# Side-chain substitutions in a minibinder against an ImmA/IrrE family metallo-endopeptidase

A helical surface that mixes nonpolar, polar and charged groups poses a problem of balance: a binder must fit its contours while compensating any polar group that it strips of water. Here the surface belonged to an ImmA/IrrE family metallo-endopeptidase from Eubacterium ventriosum, and its partner was an 86-residue minibinder.

Target sequence: MNKGKQLETLVHFATSIGCHVSLVPLQYNDGRVKGKRIGIRATMSIDEYVHNIAHELAHIYLHTGEVDMNDKEKEAQAEGVANLIEGILEKC

Starting binder sequence: MTKKKKKKFFTEIIDEVNKKMDKSSGDTKAAIKKEMGDAFRFDDGDYDEKVLKKVIKFILKLISFILKIFAKKAKERFERRRKKKR

Folding the sequences together gives this model.
């Protein structure tokens, strides 16, 4: 699956599970999540969009609510799941 | 969890994923297995089984969604081809 298709598929998947992806004027971060809203910095490559959306989706799915885990562990898990998502999209 | 138990549990997860991914491609199964292994290389035996189950469910949802997209697009292509034969 090409990168443009990966991005389209990932955004549609996020929508299918109740999330909303939008481009926002972030200064310091590539992405941010609030509830089920995913904000992505507006000027990035397609590869960066795919990775950052996948990263924030992982936070929504794994780390919403009370999670007995420090921030370092949460970020490591989100990054690992993002890499897994990208690998699956690349192969499909 | 010991390395043997981790490997067995991971194999069971791959088997569940494979049920969703159609049985037709061994290369696809191997690629998913590798990606899941890399994602869980957060080492030293402190994997919470609950976290791992959450990741599996999430990945199965993603795979199911992708398969629905491919099936829908195939159906739409057949319908367009029938309309053009008029």

All structures were predicted, and every outcome came from computation rather than experiment. Each design was made from, and compared with, the best sequence so far, called the reference. All substitutions were in the binder.

## p.Lys54Ile, p.Leu62Tyr and p.Ile63Lys

The design combining p.Lys54Ile, p.Leu62Tyr and p.Ile63Lys scored below the starting sequence. Neither could be placed reliably on the target, so contacts could not explain the effect of these helix 3 changes.

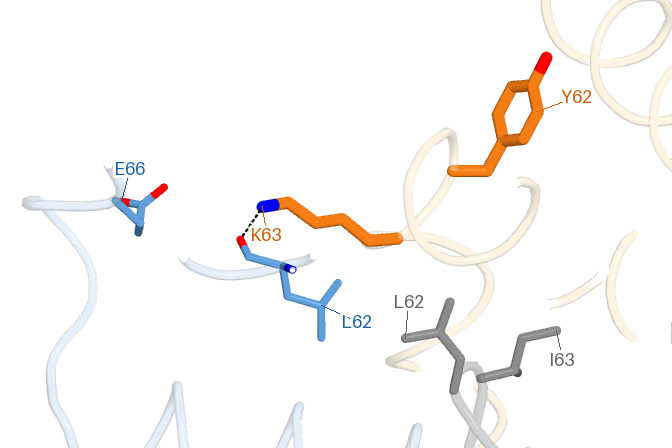
Substitutions p.Leu62Tyr and p.Ile63Lys near target Leu62 and Glu66, with the old binder overlaid on the new pose (old side chains gray, new orange, target residues blue). Throughout, dashed lines are the polar contacts of just the one model drawn; the discussion ignores those that don't recur across predictions.

## p.Ile69Thr

Substitution p.Ile69Thr was predicted to be harmless but brought no gain. With this smaller, more polar side chain in helix 3, the binding mode stayed uncertain, and the starting sequence remained the reference.

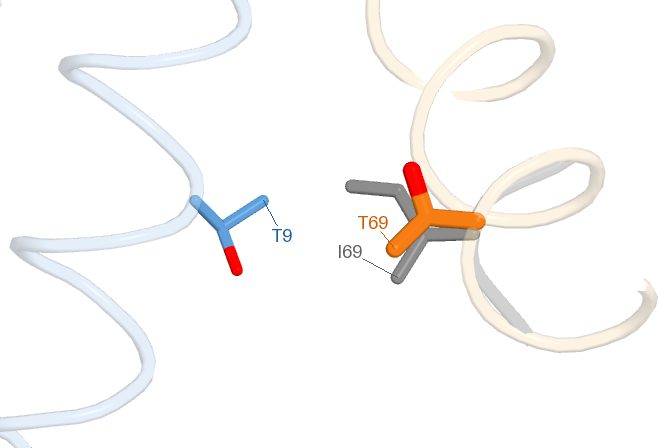
Substitution p.Ile69Thr beside target Thr9.

## p.Lys61Ile and p.Phe65Gln

Together, p.Lys61Ile and p.Phe65Gln underperformed in silico. Helix 3 lost a charge and an aromatic ring, but there was no dependable interface from which to interpret either change.

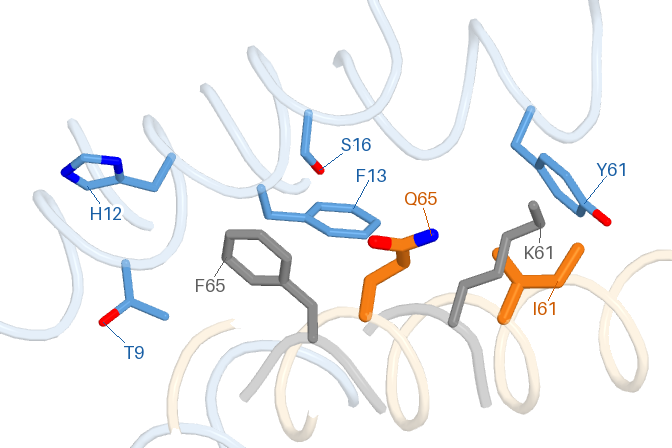
Substitutions p.Phe65Gln and p.Lys61Ile near target Thr9, His12, Phe13, Ser16 and Tyr61.

## p.Glu35Met, p.Ala39Phe and p.Tyr47Phe

With p.Glu35Met, p.Ala39Phe and p.Tyr47Phe, the design was predicted to bind better and became the reference. A well-defined complex emerged. In helix 2, Met35 lay against target Gly87, Ile88 and Lys91, and Phe39 covered target Gly80 and Leu84, while loop residue Phe47 met target Gln77. Glycines leave hollows on a helix that larger nonpolar groups can fill, which may have helped, although no substitution could be credited individually.

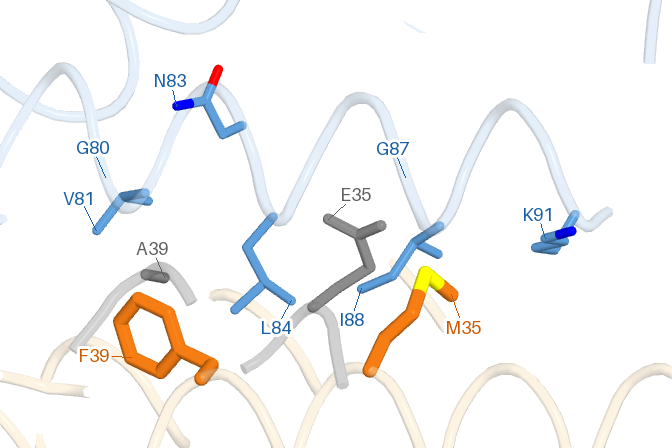
Substitutions p.Glu35Met and p.Ala39Phe along target Gly80, Leu84, Gly87, Ile88 and Lys91.

## p.Phe39Met, p.Val55Ile and p.Lys57Ala

The combination of p.Phe39Met, p.Val55Ile and p.Lys57Ala was computed to be unfavorable. In the reference, Phe39 covered target Gly80 and Leu84, Val55 fitted against target Leu62 and Val81, and Lys57 grazed target Tyr61. The variant lacked a reliable placement, possibly because shape mattered at positions 39 or 55 as well as hydrophobicity.

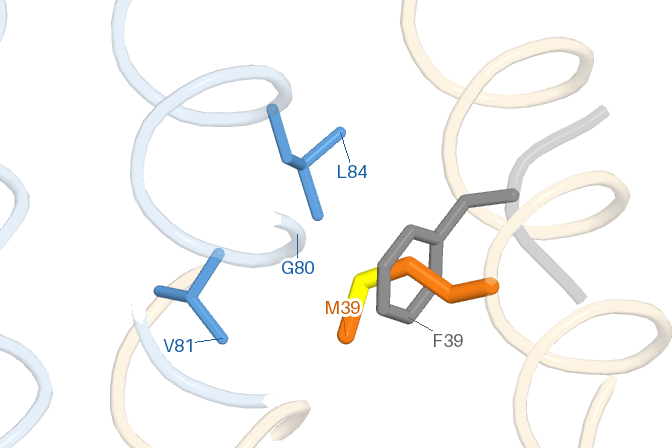
Substitution p.Phe39Met beside target Gly80, Val81 and Leu84.

## p.Phe47Leu, p.Val51Thr and p.Phe65Trp

A design carrying p.Phe47Leu, p.Val51Thr and p.Phe65Trp scored below the reference. Phe47 had rested on target Gln77 and Phe65 on target His12, Phe13 and Ser16, whereas Val51 made only glancing contact. Replacing either phenylalanine may have disturbed the fit, but the new complex was too uncertain to tell.

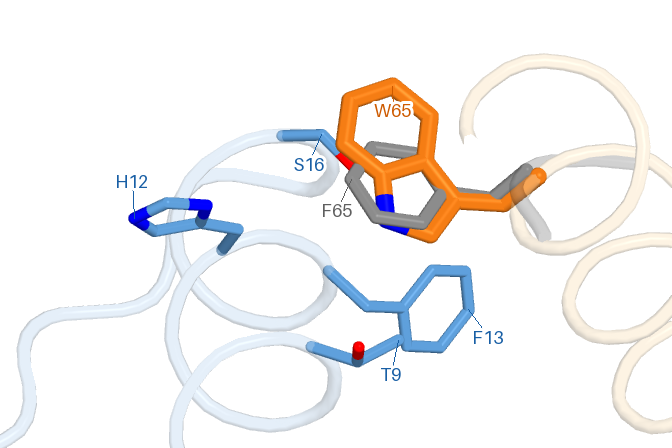
Substitution p.Phe65Trp near target Thr9, His12, Phe13 and Ser16.

## p.Met35Glu

The reversion p.Met35Glu outperformed the reference in silico and was kept. Of the methionine's partners, target Gly87, Ile88 and Lys91, glutamate retained only Gly87. Elsewhere, binder Ile32 gained target Ile88 and binder Val51 gained target Leu62, while binder Phe58 lost target Leu57. Methionine was thus unnecessary for the earlier gain, and a carboxylate may have better suited a position near target Lys91, although no salt bridge was modelled.

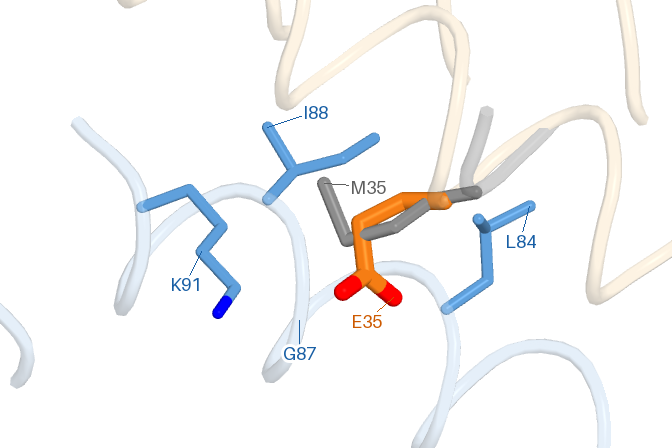
Substitution p.Met35Glu near target Leu84, Gly87, Ile88 and Lys91.

## p.Met36Arg, p.Lys61Arg and p.Ile69Trp

Jointly, p.Met36Arg, p.Lys61Arg and p.Ile69Trp were predicted to be very harmful. Met36 had contacted target Leu84, Lys61 had leaned on target Phe13, and Ile69 had skimmed target Thr9. No trustworthy arrangement remained. A charge beside the target leucine and the added bulk were both plausible causes.

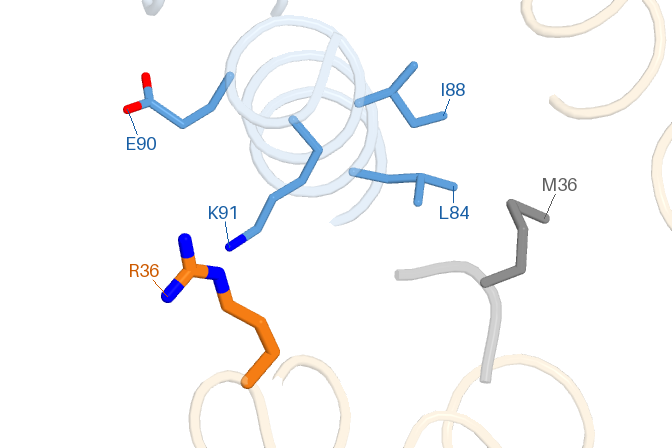
Substitution p.Met36Arg, overlaid on the earlier pose, near target Leu84, Ile88, Glu90 and Lys91.

## p.Ala31Ile

Substitution p.Ala31Ile underperformed in silico. Isoleucine preserved alanine's contact with target Lys91 and also reached target Cys92, but target Ile88 exchanged binder Ile32 for Glu35 as a partner. The branched side chain may have gained its contact at the expense of a better nonpolar one next door.

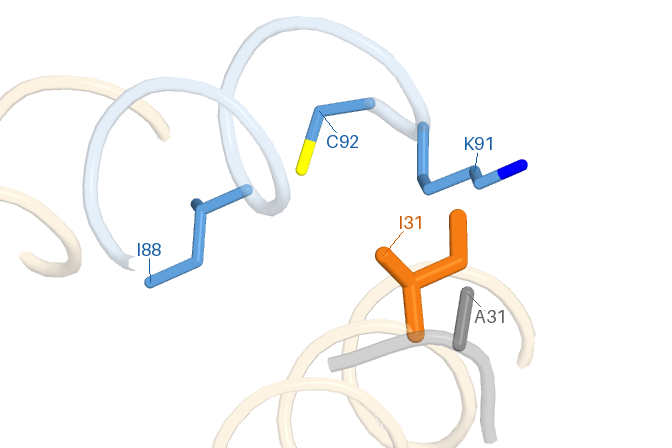
Substitution p.Ala31Ile beside target Ile88, Lys91 and Cys92.

## p.Glu35Gln, p.Lys61Tyr and p.Leu62Lys

The design with p.Glu35Gln, p.Lys61Tyr and p.Leu62Lys scored far below the reference, and its placement became uncertain. Previously, Glu35 had touched target Gly87, Lys61 target Phe13, and binder Leu62 target Phe13 and Ile85. Putting lysine against that hydrophobic pair was a likely penalty, though it was not tested alone.

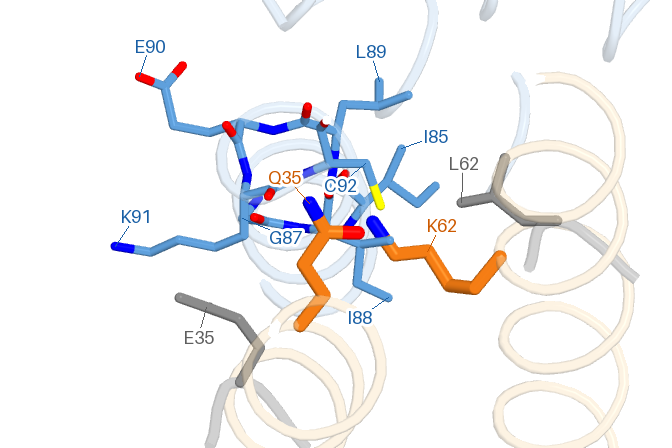
Substitutions p.Glu35Gln and p.Leu62Lys, overlaid on the earlier pose, near target Ile85, Gly87, Ile88 and Lys91.

## p.Asp43Tyr and p.Phe70Gln

The pair p.Asp43Tyr and p.Phe70Gln was computed to be favorable and was carried forward. Asp43 had lacked a consistent partner, whereas tyrosine lay over target Gly80. Gln70 traded the phenylalanine's packing against target Met1 and Cys92 for a hydrogen bond to the Cys92 backbone. Binder Phe58, Ile59 and Leu62 also gained target Ile17, Ile85 and Ile88, respectively, although Phe58 left target Val81. Either substitution could have supplied the benefit.

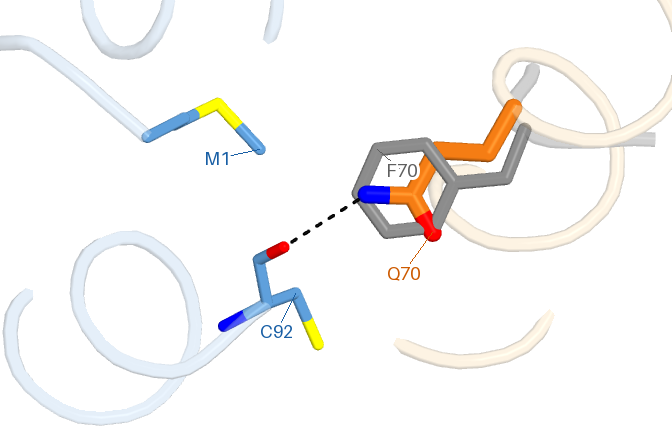
Substitution p.Phe70Gln beside target Met1 and Cys92.

## p.Lys54Ile, p.Ile59Leu and p.Ile66Leu

With p.Lys54Ile, p.Ile59Leu and p.Ile66Leu, the design was predicted to bind much worse. Positions 54 and 66 kept their partners, but Leu59 held only target Leu84, losing Ile85 and Ile88. In helix 2, binder Ile32, Glu35 and Met36 also lost contacts, suggesting that local changes in shape had spread across the interface.

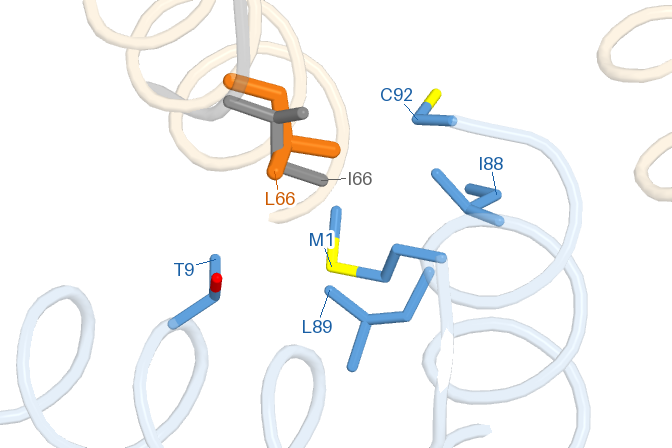
Substitution p.Ile66Leu among target Met1, Thr9, Ile88, Leu89 and Cys92.

## p.Glu35Ser and p.Lys61Ala

Shortening two side chains through p.Glu35Ser and p.Lys61Ala was computed to be strongly unfavorable. Glu35 had rested on target Gly87 and Lys91, whereas serine merely brushed target Leu84 and Gly87. Ala61 still met target Phe13. New polar contacts, including a salt bridge from binder Lys50 to target Glu66, apparently failed to offset packing lost at target Ile17, Leu84 and Ile85.

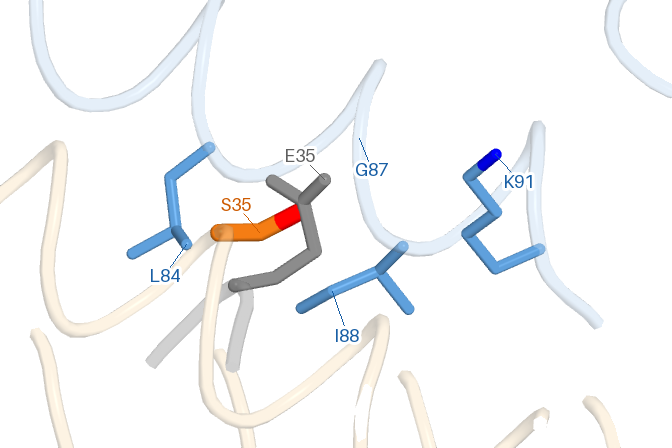
Substitution p.Glu35Ser near target Leu84, Gly87, Ile88 and Lys91.

## p.Lys5Phe

The p.Lys5Phe design scored about level with the reference and was not adopted. Neither side chain at this helix 1 position engaged the target consistently, which probably explained the indifference.

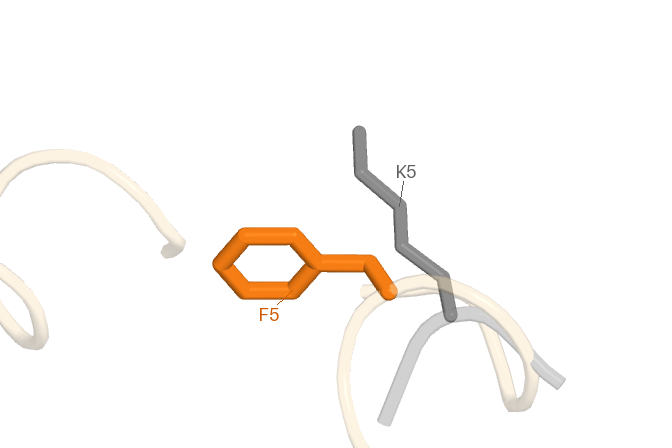
Substitution p.Lys5Phe, with no target residue near enough to draw.

## p.Ile59Ala, p.Phe65Ala and p.Lys73Leu

In combination, p.Ile59Ala, p.Phe65Ala and p.Lys73Leu were predicted to be harmful. Ala59 lost target Ile85 and scarcely reached Leu84 and Ile88, while Ala65 kept target Phe13 but lost Thr9, His12 and Ser16. Leu73 removed a positive charge near target Lys5, but any relief seemed to be outweighed by the reduced packing.

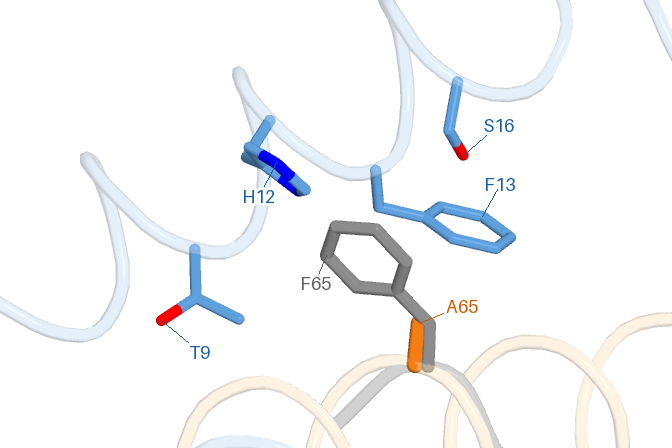
Substitution p.Phe65Ala near target Thr9, His12, Phe13 and Ser16.

## p.Met36Leu, p.Phe39Val and p.Lys73Leu

The design bearing p.Met36Leu, p.Phe39Val and p.Lys73Leu underperformed severely in silico. Leu36 no longer reached target Leu84, and Val39 retained that leucine but lost target Val81. Binder Glu35, Tyr43 and Val51 shed contacts too. Shorter side chains on helix 2 probably cost more than removing the charge near target Lys5 could repay.

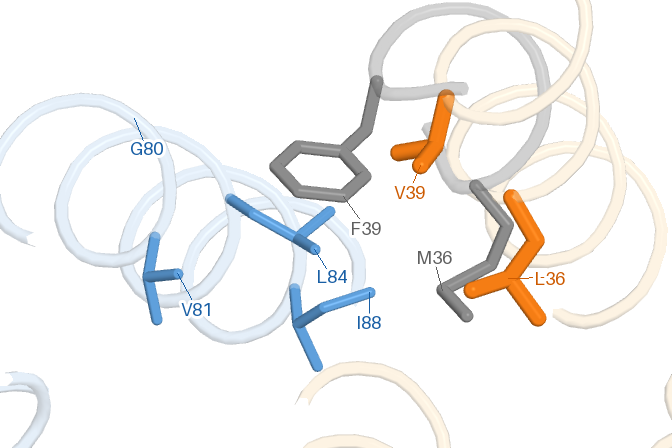
Substitutions p.Phe39Val and p.Met36Leu near target Gly80, Val81, Leu84 and Ile88.

## p.Asp46Leu and p.Phe58Leu

With p.Asp46Leu and p.Phe58Leu, the design scored above the reference and replaced it. Loop residue 46 kept its backbone hydrogen bond to target Gln77, and leucine added packing against target Ala76 and Gln77. Leu58 retained target Phe13 and Tyr61 but gave up Ile17 and Ile85, and binder Met36 and Ile59 also lost contacts. The loop may have compensated for these losses, though its effect was not isolated.

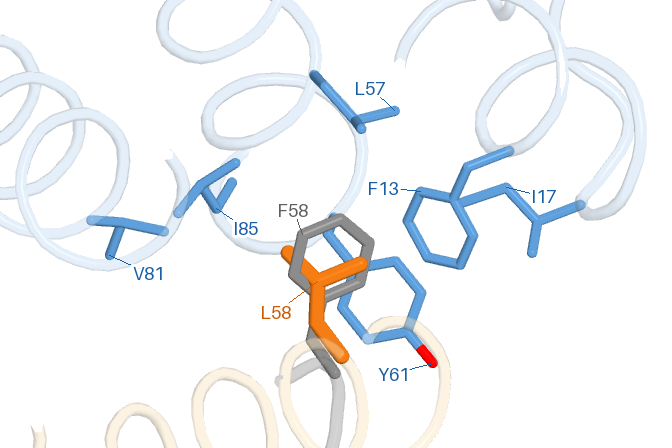
Substitution p.Phe58Leu among target Phe13, Ile17, Leu57, Tyr61, Val81 and Ile85.

## p.Lys57Asp, p.Ile59Glu and p.Lys73Glu

The acidic substitutions p.Lys57Asp, p.Ile59Glu and p.Lys73Glu were together predicted to be helpful and were retained. Asp57 added a hydrogen bond to the existing contact with target Tyr61, and Glu73 turned a like-charge pairing with target Lys5 into a salt bridge. Glu59 still lay against target Leu84 and Ile88, presumably through its methylene groups. Binder Lys61 also hydrogen-bonded to target Tyr61, Met36 regained target Leu84, and Ile66 reached target Met1. Improved polar pairing was a reasonable explanation, and Glu59 may simply have been tolerated.

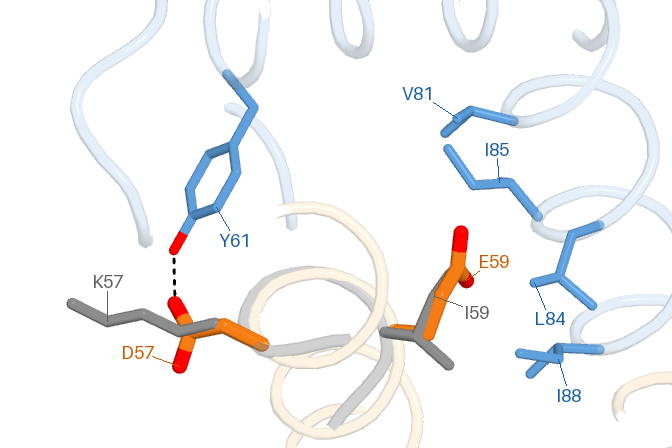
Substitutions p.Ile59Glu and p.Lys57Asp near target Tyr61, Val81, Leu84, Ile85 and Ile88.

## p.Phe47Asp

Substitution p.Phe47Asp gave a design predicted to bind far worse. The ring had covered target Gln77 and Val81, whereas aspartate found no lasting partner. Binder Phe42 gained target Gly80 and Val81, but binder Ile32, Met36 and Phe39 lost contacts, suggesting that the loop phenylalanine had also helped to seat helix 2.

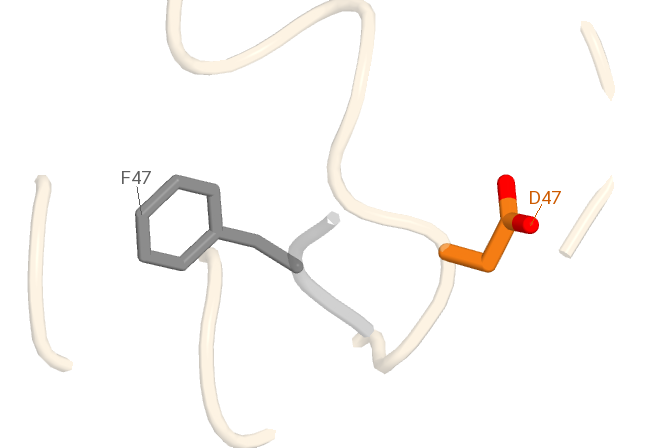
Substitution p.Phe47Asp, with the old binder overlaid on the new pose and no target residue near enough to draw.

## The resulting interface

The best design overall was the one completed by p.Lys57Asp, p.Ile59Glu and p.Lys73Glu. It also carried p.Ala39Phe, p.Asp43Tyr, p.Asp46Leu, p.Tyr47Phe, p.Phe58Leu and p.Phe70Gln, scored far above the start, and had a confidently predicted interface.

Final binder sequence: MTKKKKKKFFTEIIDEVNKKMDKSSGDTKAAIKKEMGDFFRFYDGLFDEKVLKKVIDLELKLISFILKIQAKEAKERFERRRKKKR

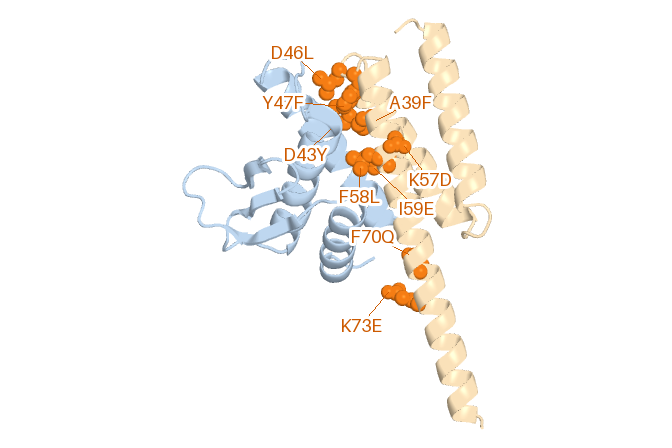
The final complex, with the target pale blue, the binder pale orange and side chains differing from the start as orange spheres.

The predictions favored a broad nonpolar face formed by helices 2 and 3 and their connecting loop. Phe47, against target Gln77 and Val81, had the clearest individual support. Evidence from combined substitutions pointed to aromatic rings at 39 and 43 over target Gly80, methionine at 36 against target Leu84, and leucine at 46 beside target Ala76. Binder Leu58, Leu62 and Phe65 gathered around target Phe13.

Around this face, the predictions preferred a small residue at 31, glutamate at 35, and polar groups with matching partners: Asp57 and Lys61 for target Tyr61, Gln70 for the target Cys92 backbone, and Glu73 for target Lys5. They argued against aspartate at 47 and isoleucine at 31 and, less certainly, against positive charges at 36 or 62 and against replacing the phenylalanines at 39 or 65.